# Interface swaps in an antibody Fv against a GIY-YIG domain-containing protein

The target was a bacterial GIY-YIG domain-containing protein: MYYFYILRCSDSSLYCGMTSNLEKRVGEHNSNSSKGAKYLRSKKPVVLVYSETFPDIKTAMNRELQIKRWTKDKKEALIKGDVELLKKL

The starting Fv, numbered sequentially along each chain, was: VH: EVQLVQSGAEVKKPGASVKVSCKASGYTITLWISHWVRQAPGQGLEWIGYIIPQNGETTYRRKFQGRVTMTADTSTSTVYMELSSLRSEDTAVYYCARGLSLGGTTVTLDYWGQGTLVTVSS VL: DVQVTQSPSSLSASVGDRVTITCRSSQSLEDEDLGDVLSWYLHKPGKAPQLLIFEASNRASGVPDRFSGSGSGTDFTLTISSLQPEDFATYYCQQGLPGSSTFGQGTKVEIK

Modelled complex:
């Protein structure tokens, strides 16, 4: 299984990613190791606020590409599950 | 191994409350959404709502708002559903289930508890 | 709430038969941002329900190849290509919109 995910950073910004292991990847982003994303090093701690599950990597990659280009407000609506707001944005 | 183990059967009188527990193992409950579904005798499945154990946020189907309360205890990996003001039509098997995703987008339920029979009779 | 209705309500079949169950939604479930929010479950008396198909056509982990889902928008189909003894059960479709999810009334597949 593969996961698309959204993290909330310490500055309240959102970070989108994809992984095969949510627990490991969130741990890597919050650790002092070099395995976490460089962009997130100054924005720790990060909290997982959203994920979606996919049977294959291609579908997860397509979802990440789709959502990455969304505005912050549209991503926030997705996280909340506010379908009416999501459709307006 | 992902497992959801629910508390035992309950017999209640109309007007009482019931609280069902669901203990999770094999995954970290704060990375997933927990749902509740019921099935009355001779009826289909009915979604009740969910809780996000990470922050305690809940969403209830409108029919149950005001009567249902879902809580989570992350230290024991256990979620709870309490249904108050019980009526005979609340007699059902109650299931907890894990959502396939985190966040409030889609309701897709990949692992289910064994079910808890709640009987409401005078 | 968006309602889903299954057809048929029940059917009789033999081992090896091809079985088709349909699900119709009162509103389109196709969404560019959410995908097709339609799932299929198998439920046997005394057991927990089992997820078979999610997002209309994705087979859940460990589900045999004989199960397939198809359709989009308002019309969806679950197909069992060759019915096995363990497949005699009640099948449910489910629309998974946040806060408003509903299940179909179920289709009971019985041995003929």
């Amino acid at each position: 299984m593969y996961y698309f995910y959204i993290l909330r950073c310490s500055d309240s910004s959102l970070y989108c990613g994809m992984t095969s292991n949510l627990e490991k990847r969130v741990g890597e982003h919050n650790s002092n190791s070099s395995k976490g994303a460089k962009y997130l090093r100054s924005k720790k701690p990060v909290v997982l606020v959203y994920s979606e599950t996919f049977p294959d990597i291609k579908t997860a990659m397509n979802r990440e590409l789709q959502i990455k280009r969304w505005t912050k407000d549209k991503k926030e609506a997705l996280i909340k599950g506010d379908v009416e707001l999501l459709k307006k944005l | 191994e992902v497992q959801l183990v629910q508390s035992g059967a309950e017999v209640k009188k109309p007007g009482a409350s019931v609280k069902v527990s669901c203990k999770a193992s094999g995954y970290t409950i704060t990375l997933w959404i927990s749902h509740w579904v019921r099935q009355a005798p001779g009826q289909g499945l009915e979604w009740i709502g969910y809780i996000i154990p990470q922050n305690g946020e809940t969403t209830y189907r409108r029919k149950f708002q005001g009567r249902v309360t879902m809580t989570a205890d992350t230290s024991t990996s256990t979620v709870y559903m309490e249904l108050s003001s019980l009526r005979s039509e609340d007699t059902a098997v109650y299931y907890c289930a894990r959502g396939l995703s985190l966040g409030g987008t889609t309701v897709t339920l990949d692992y289910w508890g064994q079910g808890t029979l709640v009987t409401v009779s005078s | 709430d968006v309602q889903v209705t299954q057809s048929p309500s029940s059917l009789s079949a033999s081992v090896g038969d091809r079985v088709t169950i349909t699900c119709r939604s009162s509103q389109s479930l196709e969404d560019e941002d959410l995908g097709d929010v339609l799932s299929w479950y198998l439920h046997k008396p005394g057991k927990a329900p089992q997820l078979l198909i999610f997002e209309a056509s994705n087979r859940a982990s460990g589900v045999p190849d004989r199960f397939s889902g198809s359709g989009s928008g308002t019309d969806f189909t679950l197909t069992i290509s060759s019915l096995q003894p363990e497949d005699f059960a009640t099948y449910y479709c489910q629309q998974g919109l946040p806060g408003s999810s509903t299940f179909g009334q179920g289709t009971k597949v019985e041995i003929k």

All structures and outcomes here were computed, and none has been checked at the bench.

## Trial 1: light E32W

Carrying light E32W, the binder was predicted to attach to the target less firmly. Light Glu32, in CDR-L1, had hydrogen-bonded through its backbone to target Gln66. Tryptophan could in principle make the same bond, so its bulk or the lost charge may have been the trouble. The variant could not be placed reliably on the target, however, and the swap was dropped.

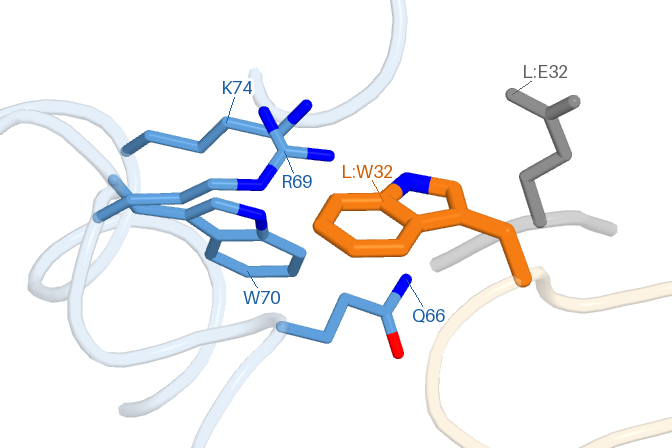
Light E32W is laid onto the parent's pose near target Gln66, Arg69, Trp70 and Lys74, with the old side chain gray, the new one orange and the target's residues blue. Only one of the repeated predictions is pictured each time, with dashes for its possible hydrogen bonds; the discussion ignores those that don't recur across predictions.

## Trial 2: heavy S101N / light E32T

Together, heavy S101N / light E32T seemed to hurt predicted binding. Heavy Ser101, in CDR-H3, had only grazed target Ser51, Glu52 and Thr53, while light Glu32 had its backbone bond to target Gln66. With two simultaneous swaps and no trustworthy model of the complex, neither could be singled out. The parent sequence stayed as it was.

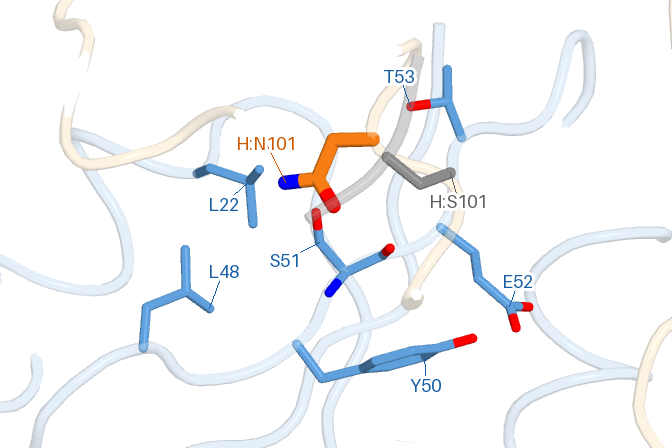
Heavy S101N is overlaid on the parent's pose beside target Ser51, Glu52 and Thr53.

## Trial 3: light F54G

Carrying light F54G, the modelled complex appeared less stable than that of the parent sequence. Light Phe54, a framework residue, had rested against Pro55 in a target loop. Aromatic rings sit well on proline, and glycine has no side chain to replace that surface. This may explain the result, though the variant's binding mode was uncertain. Phenylalanine was retained.

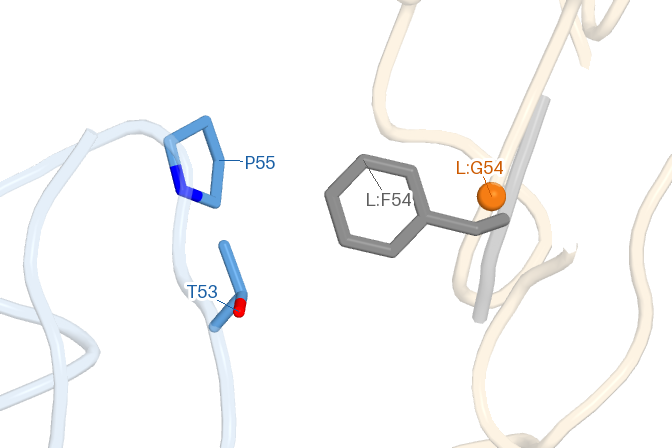
Light F54G is superimposed on the parent's pose next to target Thr53 and Pro55.

## Trial 4: heavy G103Y

With heavy G103Y in place, computed binding was weaker than for the parent sequence. Heavy Gly103, in CDR-H3, had lain just within reach of target Val49, Tyr50 and Ile79. A tyrosine ring may have been too large for that space, but there was no dependable pose to confirm it. The swap was discarded.

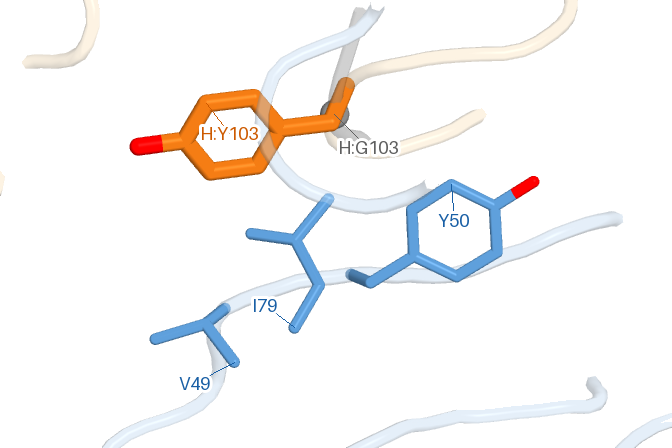
Heavy G103Y is shown with target Val49, Tyr50 and Ile79.

## Trial 5: heavy G104I

In predicted binding, the heavy G104I variant was impaired. Heavy Gly104 had shared a main-chain hydrogen bond with Ile79, in a target helix. Isoleucine branches close to the backbone and may have favored a different shape of CDR-H3. Its own contacts could not be established, and it was not carried forward.

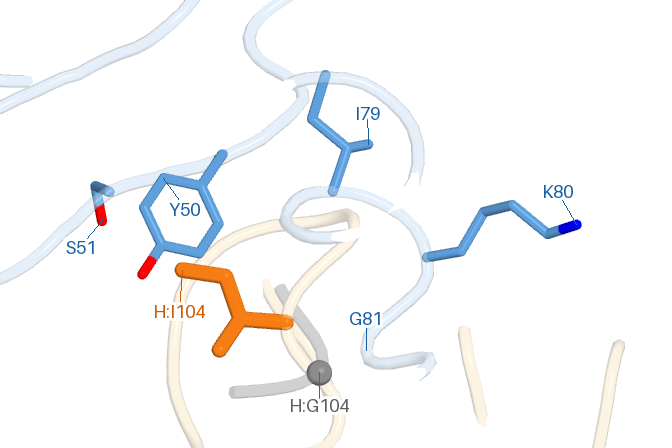
Heavy G104I is shown near target Tyr50, Ile79, Lys80 and Gly81.

## Trial 6: heavy Q54F/L100D

Once heavy Q54F/L100D was in the sequence, affinity was expected to be lower. Heavy Gln54, in CDR-H2, had hydrogen-bonded to the backbone of target Leu48, which a phenylalanine side chain cannot do. Heavy Leu100 had leaned on target Thr53 and bonded to it through the main chain, and aspartate would bring a charge into that contact. Either swap could have been costly, but no credible arrangement of the complex emerged. Both were dropped.

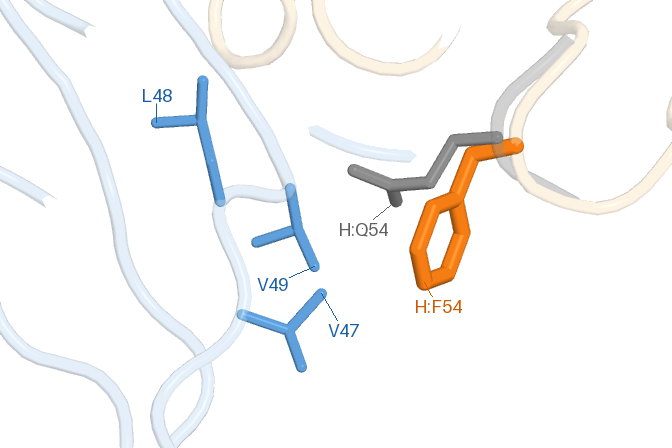
Heavy Q54F is laid onto the parent's pose alongside target Val47, Leu48 and Val49.

## Trial 7: heavy G104M

Carrying heavy G104M, the binder was predicted to hold the target less firmly. The parent's backbone bond from heavy Gly104 to target Ile79 could not be checked in the variant, whose placement was doubtful. Methionine is flexible and unbranched, so branching alone seemed unlikely to explain this position's sensitivity. The parent sequence was kept.

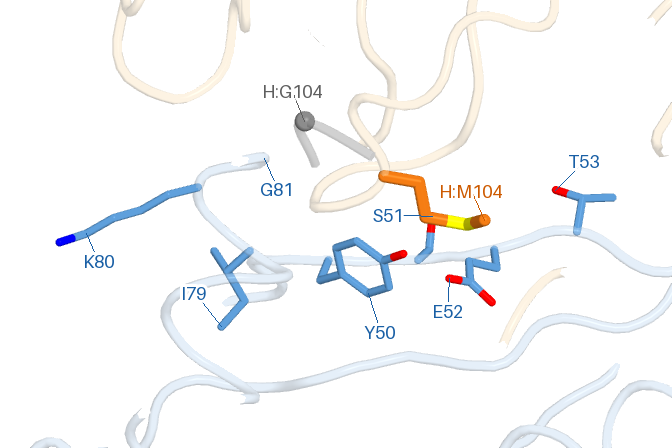
Heavy G104M is overlaid on the parent's pose among target Tyr50 to Thr53 and Ile79 to Gly81.

## Trial 8: heavy G104D / light D31S

The pair heavy G104D / light D31S seemed to harm binding in the prediction. Aspartate put a charge where heavy Gly104 had met the backbone of target Ile79, and serine removed one where light Asp31 had brushed target Lys87. Both changes were plausibly unfavorable, but their effects could not be separated and the pose was unreliable. Neither was kept.

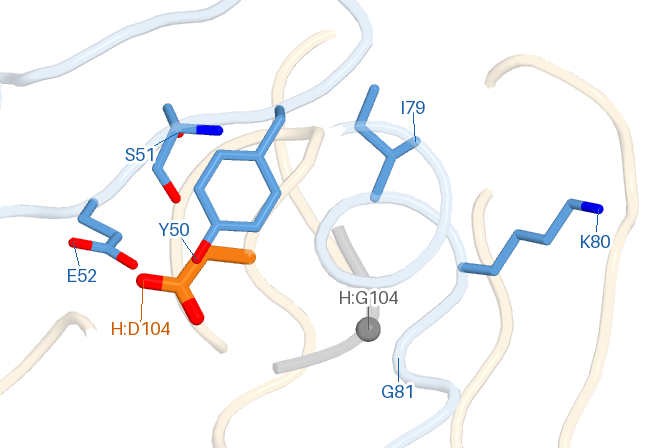
Heavy G104D is superimposed on the parent's pose near target Tyr50, Glu52, Ile79 and Lys80.

## Trial 9: heavy G104P

Carrying heavy G104P, the modelled complex appeared far more stable than that of the parent sequence. Proline has no backbone NH, and glycine's hydrogen bond to target Ile79 disappeared. In its place, the ring nestled against target Ile79, Lys80 and Gly81.

Nearby, heavy Ser101 now pressed on target Glu52 and hydrogen-bonded to both the backbone and side chain of target Thr53. Heavy Thr105 stopped packing against target Tyr50, and the backbone bonds from heavy Thr28 to target Glu23 and from light Glu32 to target Gln66 were lost.

Since isoleucine and methionine had both fared worse, added nonpolar surface was probably not the whole explanation. More likely, proline's compact ring held CDR-H3 in a shape that suited the target. This variant became the parent sequence.

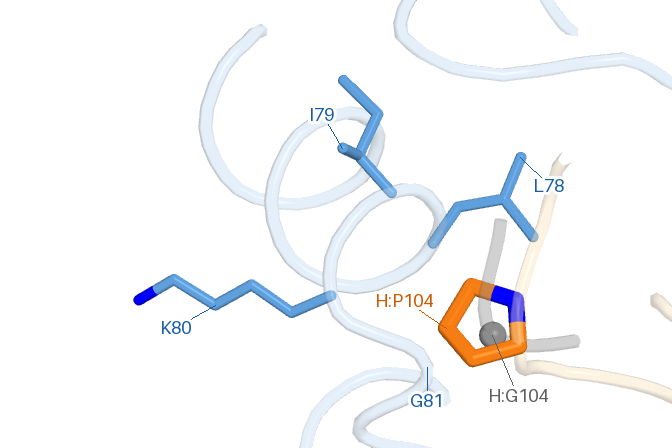
Heavy G104P is shown with target Leu78, Ile79, Lys80 and Gly81.

## Trial 10: heavy L31R

With heavy L31R in place, predicted binding was far weaker than for the parent sequence. Heavy Leu31, in CDR-H1, had sat against target Glu23 and Leu48. Arginine kept those partners, reached target Val26 and formed a salt bridge with target Glu23, so the contacts alone did not explain the loss. Perhaps partly burying a charge beside nonpolar side chains cost more than the bridge returned. Leucine stayed.

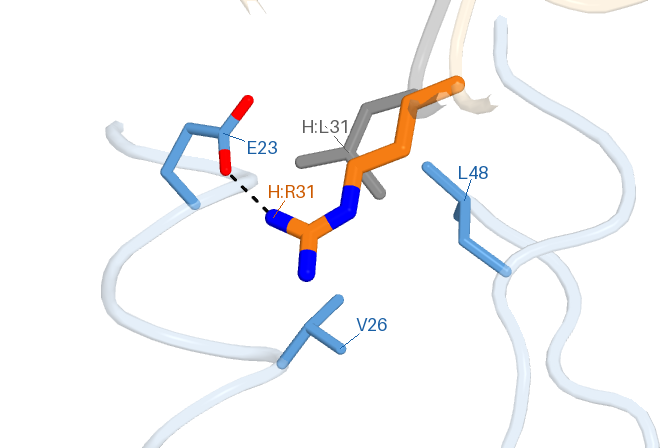
Heavy L31R is shown beside target Glu23, Val26 and Leu48.

## Trial 11: light E32P/D33I

In computed binding, the light E32P/D33I variant was improved. Light Glu32 had by then only skimmed target Gln66, and proline made no lasting contact. Light Asp33 had touched target Trp70, formed a salt bridge with target Lys74 and bonded through its backbone to target Arg63. Isoleucine gave up the bridge, kept the rest and added target Leu86, which light Leu34 released. Light Phe54 also settled against target Pro55.

A nonpolar side chain may suit the target's Trp70 and Leu86 patch better than a carboxylate, and proline may have steadied CDR-L1. Neither swap was tested alone, and both entered the parent sequence.

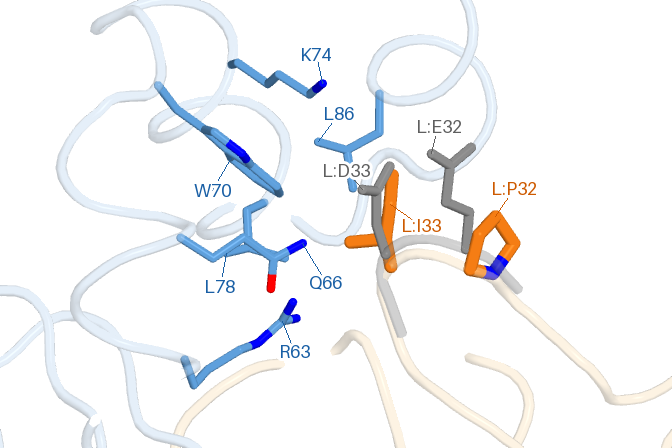
Light E32P/D33I is shown with target Arg63, Gln66, Trp70, Lys74 and Leu86.

## Trial 12: heavy G103S

Once heavy G103S was in the sequence, affinity was predicted to be higher. Where glycine had hardly reached target Tyr50, serine lay against it and formed a hydrogen bond. Heavy Pro104 also gained contact with that tyrosine, and heavy Thr105 traded its hydrogen bond there for packing against target Val83. Heavy Gln54 lost its bond to the backbone of target Leu48.

A small hydroxyl side chain apparently fitted where tyrosine had not, although tyrosine was tried in an earlier parent. Serine was carried forward.

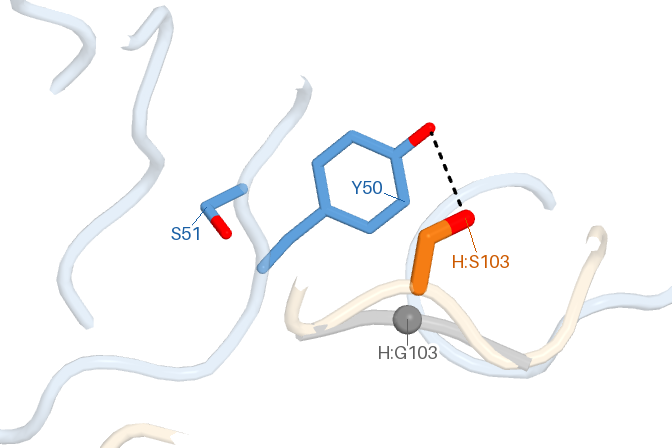
Heavy G103S is shown next to target Tyr50 and Ser51.

## Trial 13: heavy Y27W

Carrying heavy Y27W, the binder was expected to attach about as firmly as before. Both the old and new rings, in CDR-H1, made only glancing contact with target Glu23. The position was probably too peripheral for a larger aromatic to matter, and the parent sequence kept tyrosine.

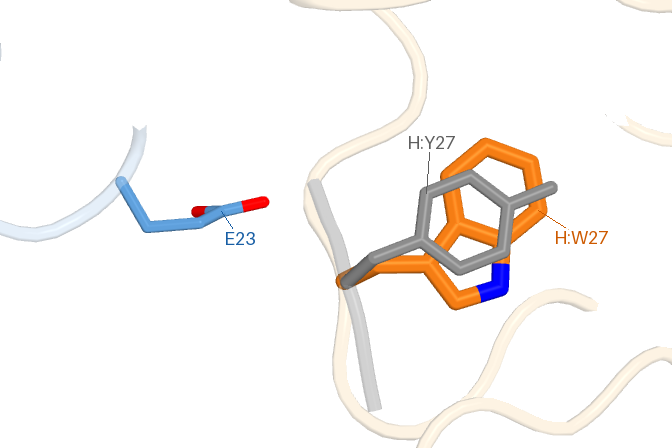
Heavy Y27W is shown near target Glu23.

## Trial 14: heavy L102P / light R59N

Heavy L102P / light R59N seemed to hurt predicted binding severely. Heavy Leu102 had stretched along Leu48, Val49 and Tyr50 of a target strand, with its backbone hydrogen-bonded to both the main chain and side chain of target Ser51. Proline touched target Leu22, Leu48 and Ser51 but lacked those bonds. Heavy Ser101 exchanged its bonds to target Thr53 for the backbone of target Ser51, and heavy Pro104 came away from target Tyr50.

Light residue 59 only grazed target Met1, before and after. The proline, which cannot donate a backbone hydrogen bond to a strand, was therefore the likelier cause, though it was not tested alone. Both swaps were dropped.

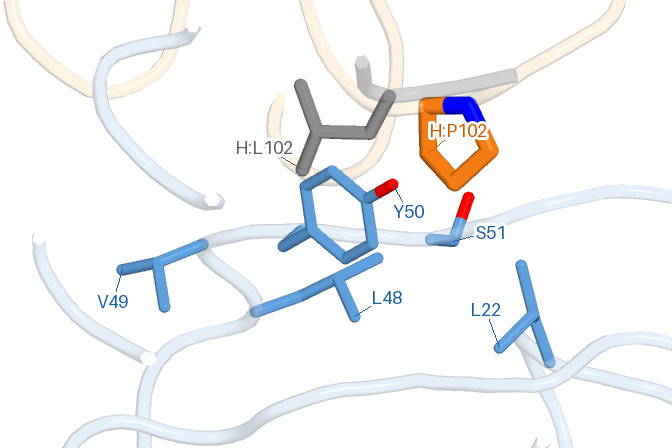
Heavy L102P is shown with target Leu22, Leu48, Val49, Tyr50 and Ser51.

## Trial 15: light I33F

Carrying light I33F, the computed complex appeared about as stable as that of the parent sequence. Phenylalanine preserved isoleucine's backbone bond to target Arg63 and its packing against target Trp70 and Leu86, and extended to target Lys74 and Lys87. The extra reach brought no clear benefit, perhaps because isoleucine already covered the useful nonpolar surface. Isoleucine was retained.

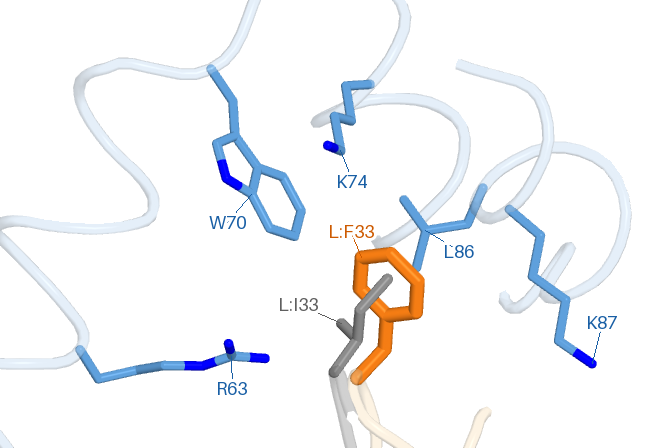
Light I33F is shown among target Arg63, Trp70, Lys74, Leu86 and Lys87.

## The resulting design and what this target wants

The best design came from trial 12. It carried heavy G103S/G104P and light E32P/D33I, and was predicted to bind far better than the start, with a confidently modelled interface.

Its sequence was: VH: EVQLVQSGAEVKKPGASVKVSCKASGYTITLWISHWVRQAPGQGLEWIGYIIPQNGETTYRRKFQGRVTMTADTSTSTVYMELSSLRSEDTAVYYCARGLSLSPTTVTLDYWGQGTLVTVSS VL: DVQVTQSPSSLSASVGDRVTITCRSSQSLEDPILGDVLSWYLHKPGKAPQLLIFEASNRASGVPDRFSGSGSGTDFTLTISSLQPEDFATYYCQQGLPGSSTFGQGTKVEIK

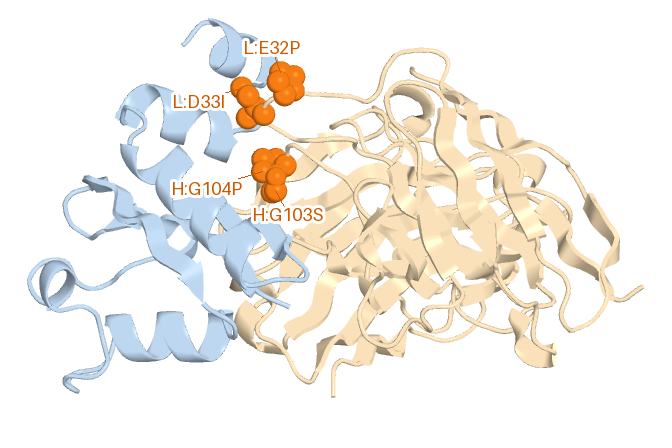
The whole final complex is shown with the target pale blue, the binder pale orange and the side chains changed by heavy G103S/G104P and light E32P/D33I as orange spheres.

The predictions favored an interface built around CDR-H3, lying along the target strand from Leu48 to Thr53. Heavy Leu100 and Leu102 supplied nonpolar packing and backbone hydrogen bonds, while the small hydroxyls of heavy Ser101 and Ser103 bonded to target Thr53 and Tyr50, respectively. Proline at heavy 104, against target Tyr50 and Ile79 to Gly81, gave the largest gain.

On the flanks, they favored leucine at heavy 31 beside target Leu48, and isoleucine or phenylalanine at light 33, alongside light Pro32, to cover target Trp70 and Leu86. Phenylalanine was preferred over glycine at light 54, which ended up against target Met1. Light Asp31 formed a salt bridge with target Lys87 in the final model, though its value was never isolated.

The predictions argued against arginine at heavy 31, tyrosine at heavy 103, isoleucine or methionine at heavy 104 and tryptophan at light 32. Paired swaps also cast doubt on aspartate at heavy 104 and especially on proline at heavy 102, where the backbone probably needs to stay free to bond with the target strand.